# A minibinder against a Streblomastix strix ubiquitin-like domain

The target is a ubiquitin-like domain-containing protein from Streblomastix strix.

Target sequence: MKALNLGVKVNQRQTQFNLLVVQNMEVKYLRTRIAAQLDASPDQIYLTFQKKEVSDKNRDGQDNTLLDYNIRGNCWVQAQVVEAEGLKL

Starting binder sequence: SPRLEEEIDRLARNFVKLFEGEISFRSVKKIFLLAANGDKEIFKEAFEEIIGKYMSDLSESQREQLREEMFQIARYVKRDVERKERRRAQ

The two are predicted to dock like this:
């Protein structure tokens, strides 16, 4: 099993956790895993790595993987829970 | 529902990558479906029988964390799909 340990640091909550990943894992799947951990919508999860936004798809509409962002094991991605567009009132 | 099946397929498609071909997409999908729809104890038994033997290089803590994540993410995805389908029907 060639799983890597990826740290997720949640900027607003001063919390962190680890996930087992592989480099060819889809970014969309990573976002969903993080959203589930934080009990938030995937749409609320803003991901960065080395100050770059980590997006689910590239300009051509193709699914990005962790490898596309050079996310390797033993590093940290940053997550931020962004308020959904207009909290329902 | 077709939407739930699509999301479970995505979960399984990505999760199998951890095992480098040692476990089938079908087996992993079955586990996620049990997690989403079934009894937690039945899911735990199925996880140990189907997936557990392929995790020998993980610590007990990592194995437990992964099992719990599979259960929670399947339930999370089901809730998210159901919520979106309710809004579409309104």
């Amino acid at each position: 099993m060639k799983a890597l340990n990826l740290g997720v640091k949640v900027n607003q909550r001063q919390t962190q956790f680890n996930l087992l990943v592989v480099q060819n894992m889809e970014v969309k799947y990573l976002r969903t895993r993080i959203a589930a951990q934080l009990d938030a919508s995937p749409d609320q999860i803003y991901l960065t790595f080395q100050k770059k936004e980590v997006s689910d798809k590239n300009r051509d509409g193709q699914d990005n993987t962790l490898l596309d962002y050079n996310i390797r094991g033993n590093c940290w991605v940053q997550a931020q829970v962004v308020e959904a567009e207009g909290l329902k009132l | 529902s077709p939407r739930l099946e699509e999301e479970i397929d995505r979960l399984a498609r990505n999760f199998v990558k951890l095992f480098e071909g040692e476990i089938s997409f079908r087996s992993v999908k079955k586990i996620f479906l049990l997690a989403a729809n079934g009894d937690k104890e039945i899911f735990k038994e199925a996880f140990e029988e189907i997936i557990g033997k392929y995790m020998s290089d993980l610590s007990e803590s990592q194995r437990e964390q992964l099992r719990e994540e599979m259960f929670q993410i399947a339930r999370y995805v089901k809730r998210d799909v159901e919520r979106k389908e309710r809004r579409r029907a309104q």

Every structure and effect described here comes from computational prediction, not from measurement.

## Binder helices 1 and 4 and the residue 20 loop

What happens when binder Arg10 changes to Asp in helix 1, and Tyr76 to Thr in helix 4?

The mutant ranks better than the starting design and becomes the parent sequence. Arg10 pairs with target Glu26 but also lies against the positive Lys28, whereas Asp10 forms a salt bridge with that lysine, as binder Glu7 now does too. Tyr76 spreads over target Thr32, Ala35, Ala36, Ala40 and Pro42, hydrogen bonding to the Ala40 backbone. The smaller Thr keeps only Ala36 and Pro42, and nearby binder Asp80 gains a hydrogen bond to target Ser41. Relief of charge repulsion or a closer fit of helix 4 could explain the gain.

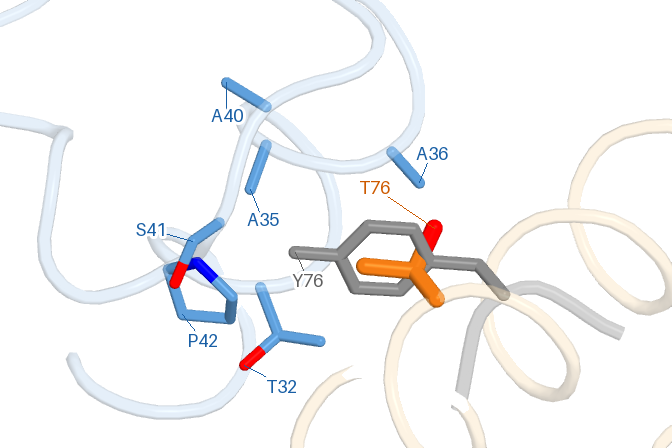
Binder Tyr76 to Thr near target Thr32, Ala36 and Pro42, with the old side chain gray, the new one orange and target residues blue. Here and below, any dashes link polar atoms that lie close in one sampled model; some don't hold up in repeat predictions, and the text doesn't count them.

How does the binder respond to Lys17 to Gly in helix 1, together with Glu69 to Gln in helix 4?

Predicted binding is far weaker. Lys17 rests on target Asn24 and hydrogen bonds to its backbone, while Gly hardly reaches it and tends to destabilize helices. Gln69 stays against target Arg33 and bonds to the target's Leu20 backbone, but lacks the charge for Glu69's salt bridge. Binder Arg13 and Asn14 also lose polar links to target Glu26, so the damage may extend beyond either replaced site.

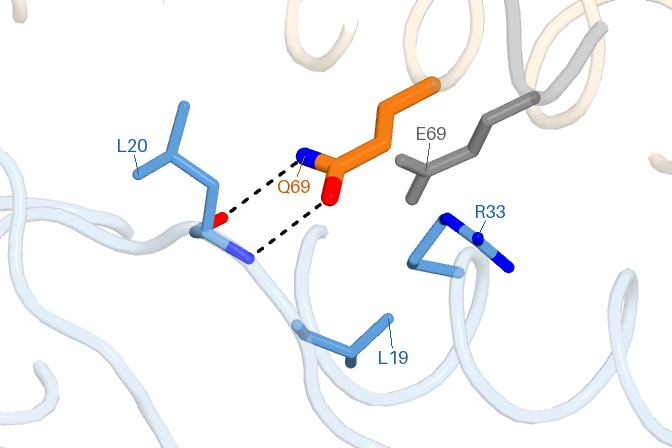
Binder Glu69 to Gln, with target Leu19, Leu20 and Arg33.

What follows from Glu20 to Gln, in the loop after helix 1, paired with Val77 to Arg in helix 4?

This pair is computed to be unfavorable. Binder residue 20 shifts from target Lys2 to Met1. Val77 only grazes target Thr32; Arg77 hydrogen bonds to it but brings a positive charge close to Lys28. The salt bridges from binder Asp10 to target Lys28 and binder Lys84 to target Asp43 disappear. Repulsion at Lys28 is a plausible cause, though the replacements are not tested separately.

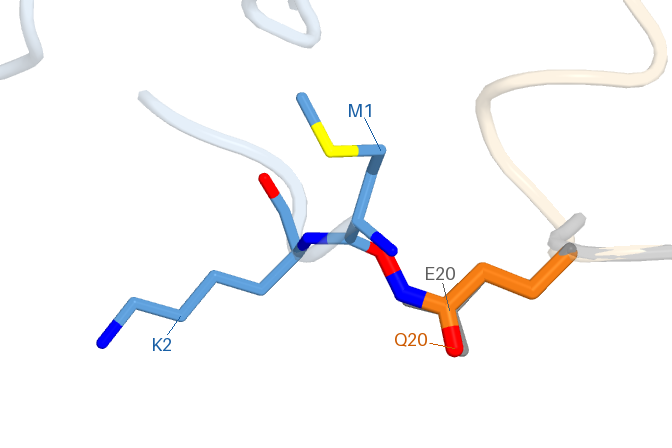
Binder Glu20 to Gln, with target Met1 and Lys2.

What is the effect of two leucines, Arg13 to Leu in helix 1 and Glu20 to Leu in the loop?

The mutant ranks worse than the parent sequence. Leu13 makes no lasting contact, so Arg13's salt bridge with target Glu26 goes uncompensated. The new loop leucine leaves target Lys2 for Met1. Both replacements remove a charge that complements its target neighbor, and either may contribute.

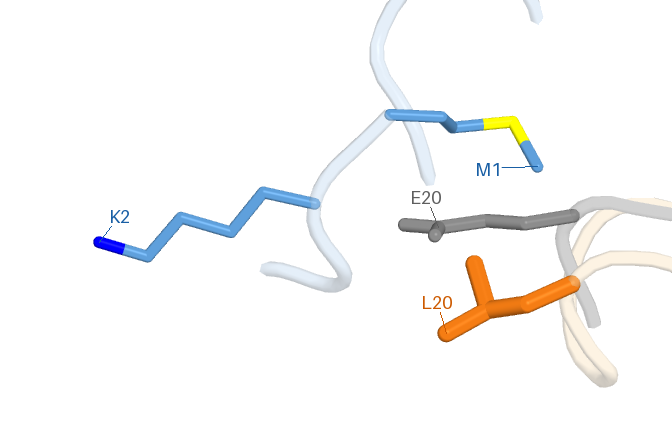
Binder Glu20 to Leu, with target Met1 and Lys2.

## Around target Ser41 and Asp43

Does it matter if Asp80, in binder helix 4, changes to Glu?

Predicted binding is about the same, and Asp80 stays. Both acids hydrogen bond to target Ser41, lean on Pro42 and sit near the like-charged Asp43. The longer Glu adds packing on Ser41, but binder Arg83 loses its bond to that serine and Lys84 its salt bridge with Asp43. These changes may offset each other.

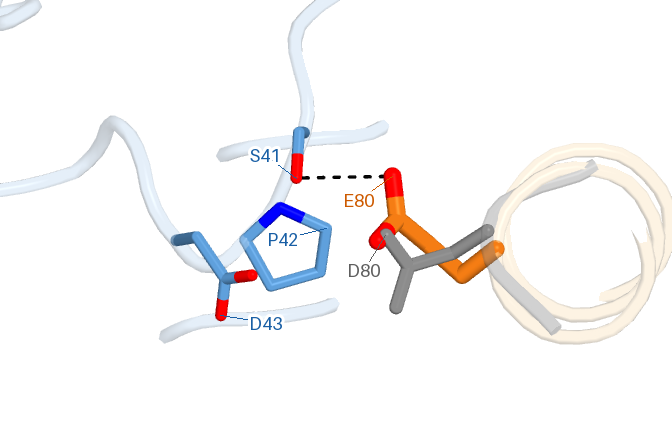
Binder Asp80 to Glu, with target Ser41, Pro42 and Asp43.

## The face of helix 1 and nearby contacts

Where does the design stand after Asp10 to Ser and Phe15 to Leu, both in helix 1?

It ranks level with the parent sequence, which is kept. Ser10 gives up the salt bridge with target Lys28, and residue 15 only brushes target Tyr29 as either Phe or Leu. That bridge therefore looks dispensable. If position 10 helps in the first mutant, removing Arg may matter more than adding an acid.

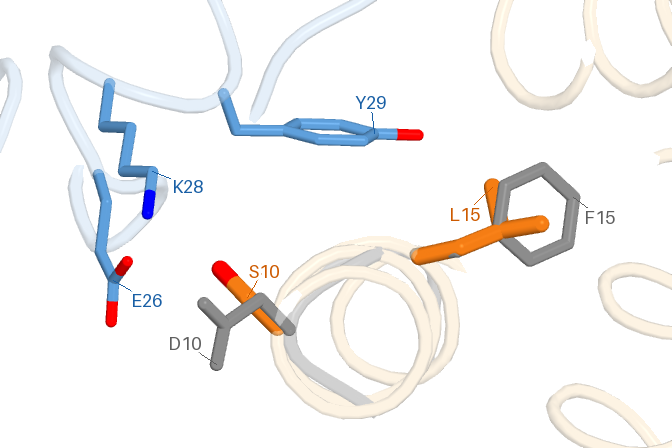
Binder Asp10 to Ser and Phe15 to Leu, with target Glu26, Lys28 and Tyr29.

What comes of Leu11 to Tyr in helix 1, combined with Leu58 to Met in a binder loop?

The combination is computed to be strongly unfavorable. Tyr11 keeps Leu11's contact with target Tyr29 and adds packing and a hydrogen bond at Thr32. Met58 loses Leu58's hold on target Met1, and binder Lys84 parts from target Asp43. The bulky ring may fit poorly or the loop contact may be important, but the new hydrogen bond does not ensure a better rank.

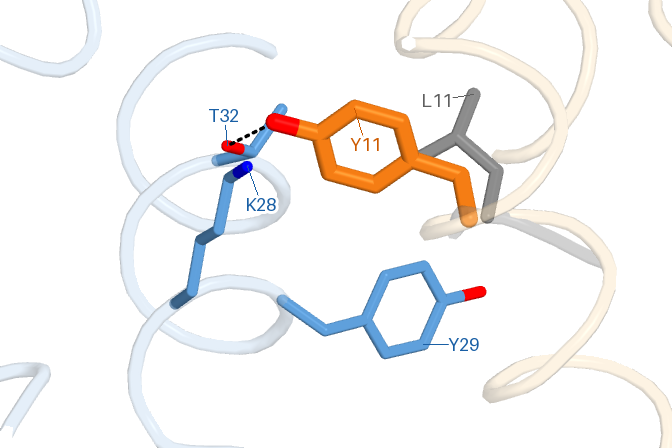
Binder Leu11 to Tyr, with target Lys28, Tyr29 and Thr32.

How do Lys17 to Ala and Phe19 to Ile fare at the end of helix 1?

Together they weaken predicted binding. Ala17 is too short to reach target Asn24, and Ile19 scarcely meets Met1, against which the Phe ring lies. Binder Leu18 also slips off target Met25. Both mutants that shorten Lys17 rank worse, which suggests its reach matters, although each carries a second replacement.

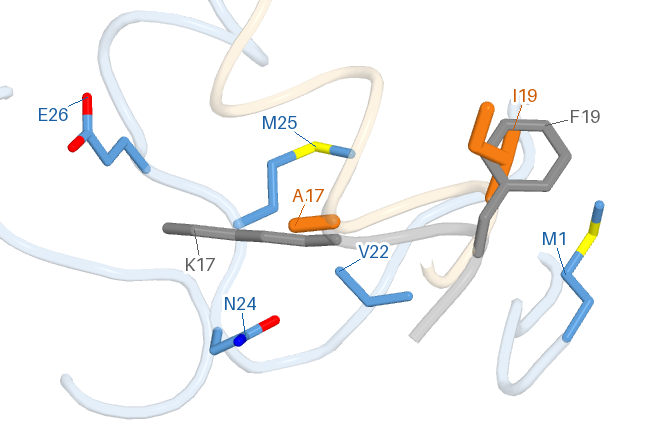
Binder Lys17 to Ala and Phe19 to Ile, with target Met1, Val22, Asn24, Met25 and Glu26.

What about the neighboring helix 1 replacement, Leu18 to Met, alone?

The ranking is essentially unchanged, so Leu remains for now. Leu18 sits against target Val21 and Met25. The more flexible Met touches target Leu20, Val22 and Met25, and its backbone hydrogen bonds to that of Lys2. This nonpolar patch seems to accept either side chain.

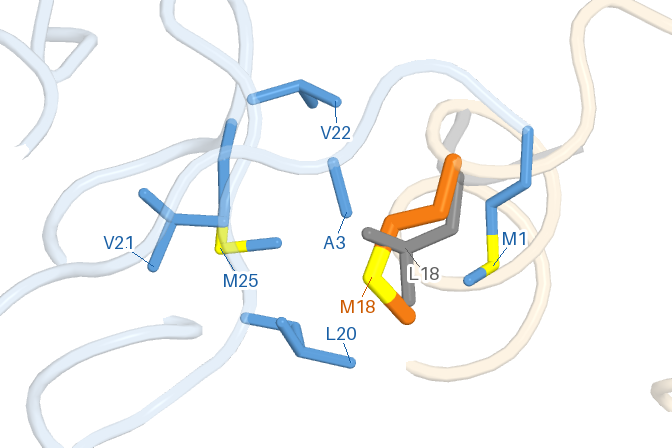
Binder Leu18 to Met, with target Met1, Ala3, Leu20, Val21, Val22 and Met25.

Does shortening Glu7 to Asp, early in helix 1, make a difference?

The replacement is computed to be neutral and is not kept. Glu7 reaches target Lys28 for a salt bridge, while Asp7 has no consistent target contact. With binder Asp10 still paired to that lysine, the link may be redundant.

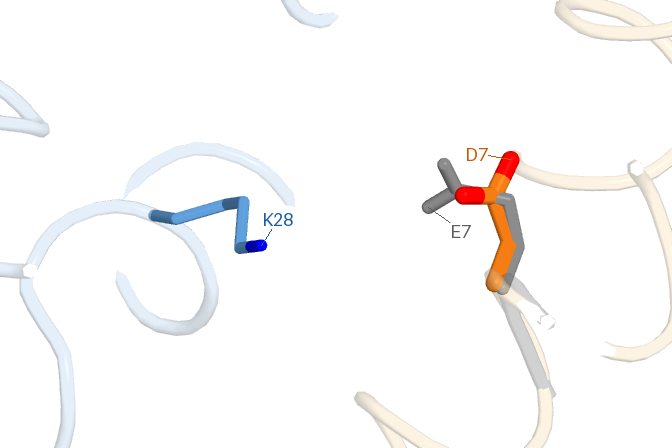
Binder Glu7 to Asp, with target Lys28.

And Glu20 to Asp in the loop, with Gln72 to Glu in helix 4?

Predicted binding holds steady, and the parent sequence stands. Asp20 loses contact with target Lys2, while residue 72 remains at the fringe of target Ala36. Touching Lys2 thus seems unnecessary, which points to the partner replacements, or the lost negative charge, in the earlier position 20 mutants.

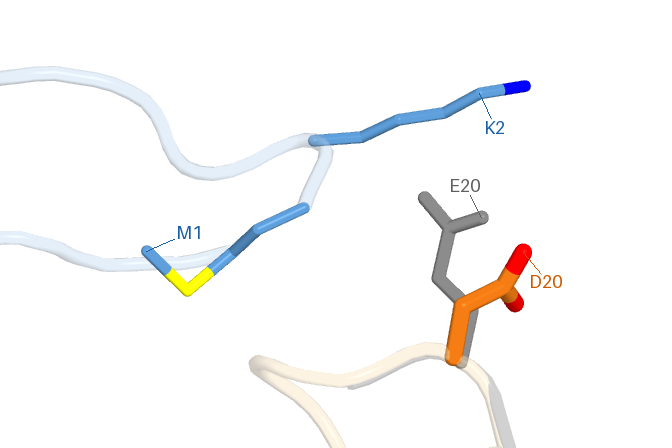
Binder Glu20 to Asp, with target Met1 and Lys2.

What results from Asn14 to Val in helix 1 and Gln72 to Val in helix 4?

This mutant ranks far worse. Asn14 hydrogen bonds to both the side chain and backbone of target Glu26. Val14 lies against target Met25 and Tyr29, but its side chain can make neither bond. Val72 gains contact with target Ala36, yet binder Glu7 and Asp10 let go of Lys28, and Leu11 leaves Tyr29. The likeliest reading is that Asn14 holds helix 1 in place, though Val72 may share the cost.

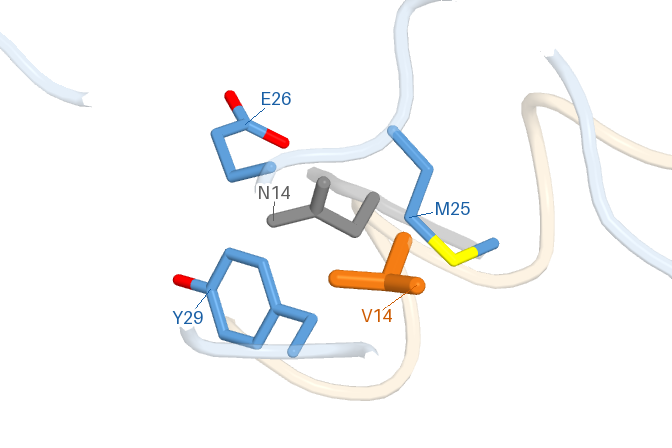
Binder Asn14 to Val, with target Met25, Glu26 and Tyr29.

## Helix 4 and the surrounding positions

How does helix 4 take two aromatic rings, Glu69 to Phe and Thr76 to Phe?

Predicted binding is much weaker. Phe69 trades the salt bridge with target Arg33 for packing on Arg33 and Met25. Phe76 extends beyond Thr's footprint to target Thr32 and Ser41. The binder shifts on the target, and helix 1 loses links to Glu26 and Lys28. The rings may be too bulky, and both mutants lacking Glu69 rank far worse, hinting that its charge matters.

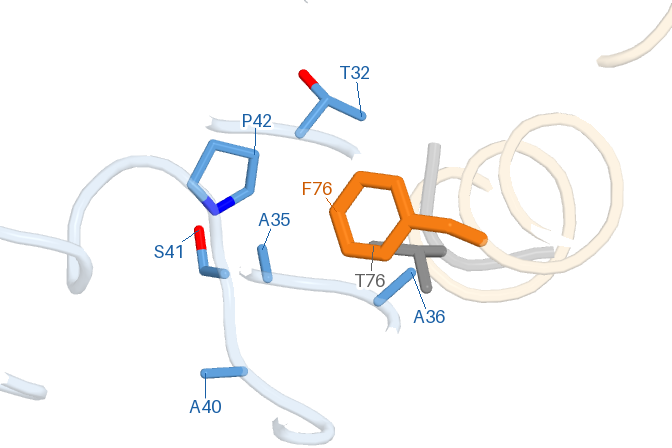
Binder Thr76 to Phe, with target Thr32, Ala35, Ala36, Ala40, Ser41 and Pro42.

What does Ile73 to Val do in the same helix?

It is computed to be favorable, and this mutant becomes the parent sequence. Both side chains rest on target Arg33. With Val, binder Glu69 also presses against Arg33, and Gln65 hydrogen bonds to the backbone of target Asn18, in a strand. Removing a methyl group may let helix 4 settle closer.

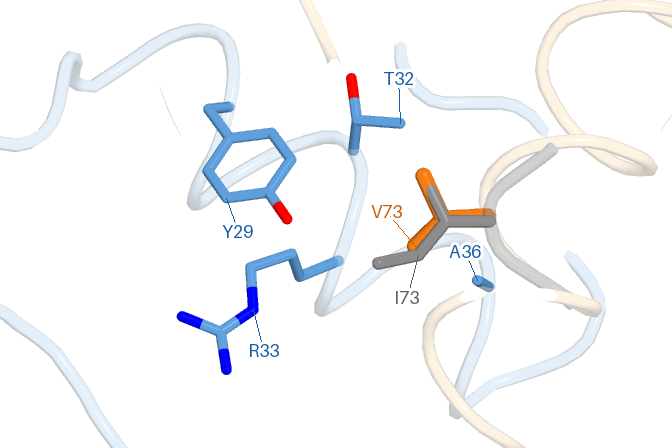
Binder Ile73 to Val, with target Tyr29, Thr32, Arg33 and Ala36.

How does Leu18 to Met in helix 1 fare alongside Met70 to His in helix 4?

The mutant ranks better than the Val73 parent sequence, and both replacements carry forward. Met18 contacts target Val22 in place of Val21 and Met25. Met70 has no stable target contact, whereas His70, a polar ring, both lies against and hydrogen bonds to target Tyr29. Binder Val73 also gains contact with target Ala36. Since Met18 alone is neutral in the earlier parent sequence, His70 is the likelier contributor, but it is never tested alone.

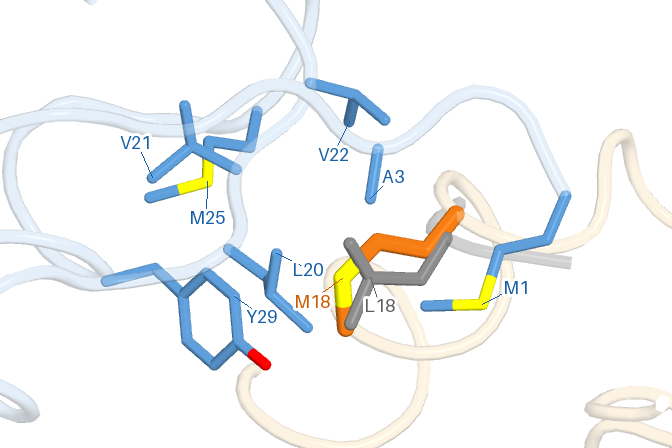
Binder Leu18 to Met, with target Met1, Ala3, Leu20, Val21, Val22, Met25 and Tyr29.

## Binder helix 2

What happens when the binder's Leu33 changes to Arg in helix 2?

Predicted binding stays about the same, and Leu33 is retained. Neither side chain engages the target, which probably explains why the added charge has so little effect.

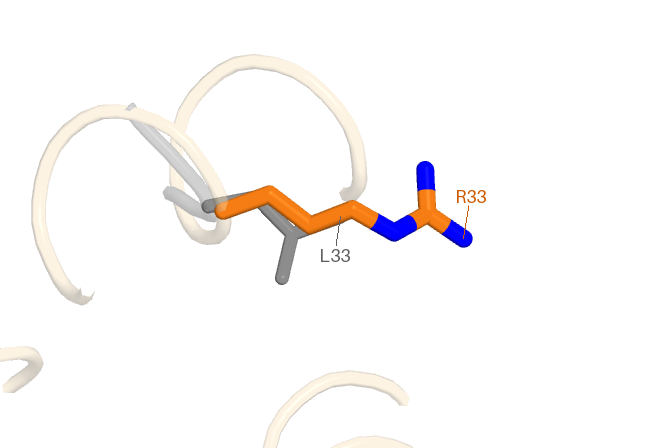
Binder Leu33 to Arg, with no target residue close enough to be drawn.

## The whole interface

The best design carries Arg10 to Asp, Leu18 to Met, Met70 to His, Ile73 to Val and Tyr76 to Thr. It ranks far better than the start, and its interface is predicted with confidence.

Final binder sequence: SPRLEEEIDDLARNFVKMFEGEISFRSVKKIFLLAANGDKEIFKEAFEEIIGKYMSDLSESQREQLREEHFQVARTVKRDVERKERRRAQ

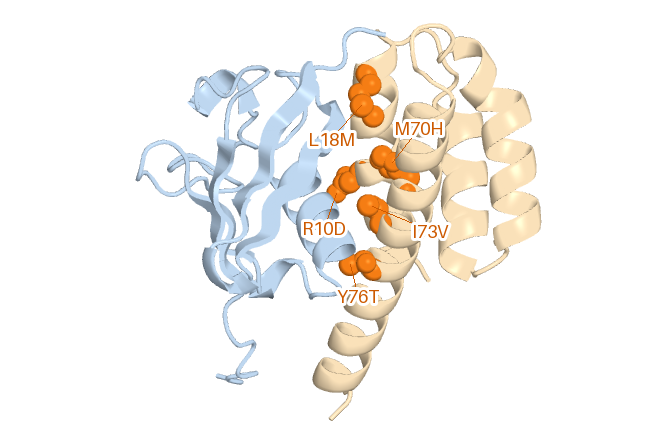
The whole final complex, with the target pale blue, the binder pale orange and the side chains that differ from the start as orange spheres.

What does this target want from a binder?

On helix 1, the predictions favor Arg13 and Asn14 as polar partners for target Glu26, and the long Lys17 reaching Asn24. They favor nonpolar Leu11 against target Tyr29, Leu or Met at 18, and Phe19 and loop Leu58 against target Met1. Acids at binder positions 7 and 10 suit target Lys28, though either salt bridge alone appears expendable.

On helix 4, they favor acidic Glu69 opposite target Arg33, His70 against Tyr29, and compact Val73 and Thr76 along Arg33, Ala36 and Pro42. Binder Asp80, Arg83 and Lys84 supply polar contacts around target Ser41 and Asp43.

The predictions argue against positive charge near target Lys28, large rings at binder positions 11, 69 and 76, and giving up the polar side chains at 13, 14, 17 and 69. Most of this evidence comes from paired replacements, so the role of any one position remains an inference.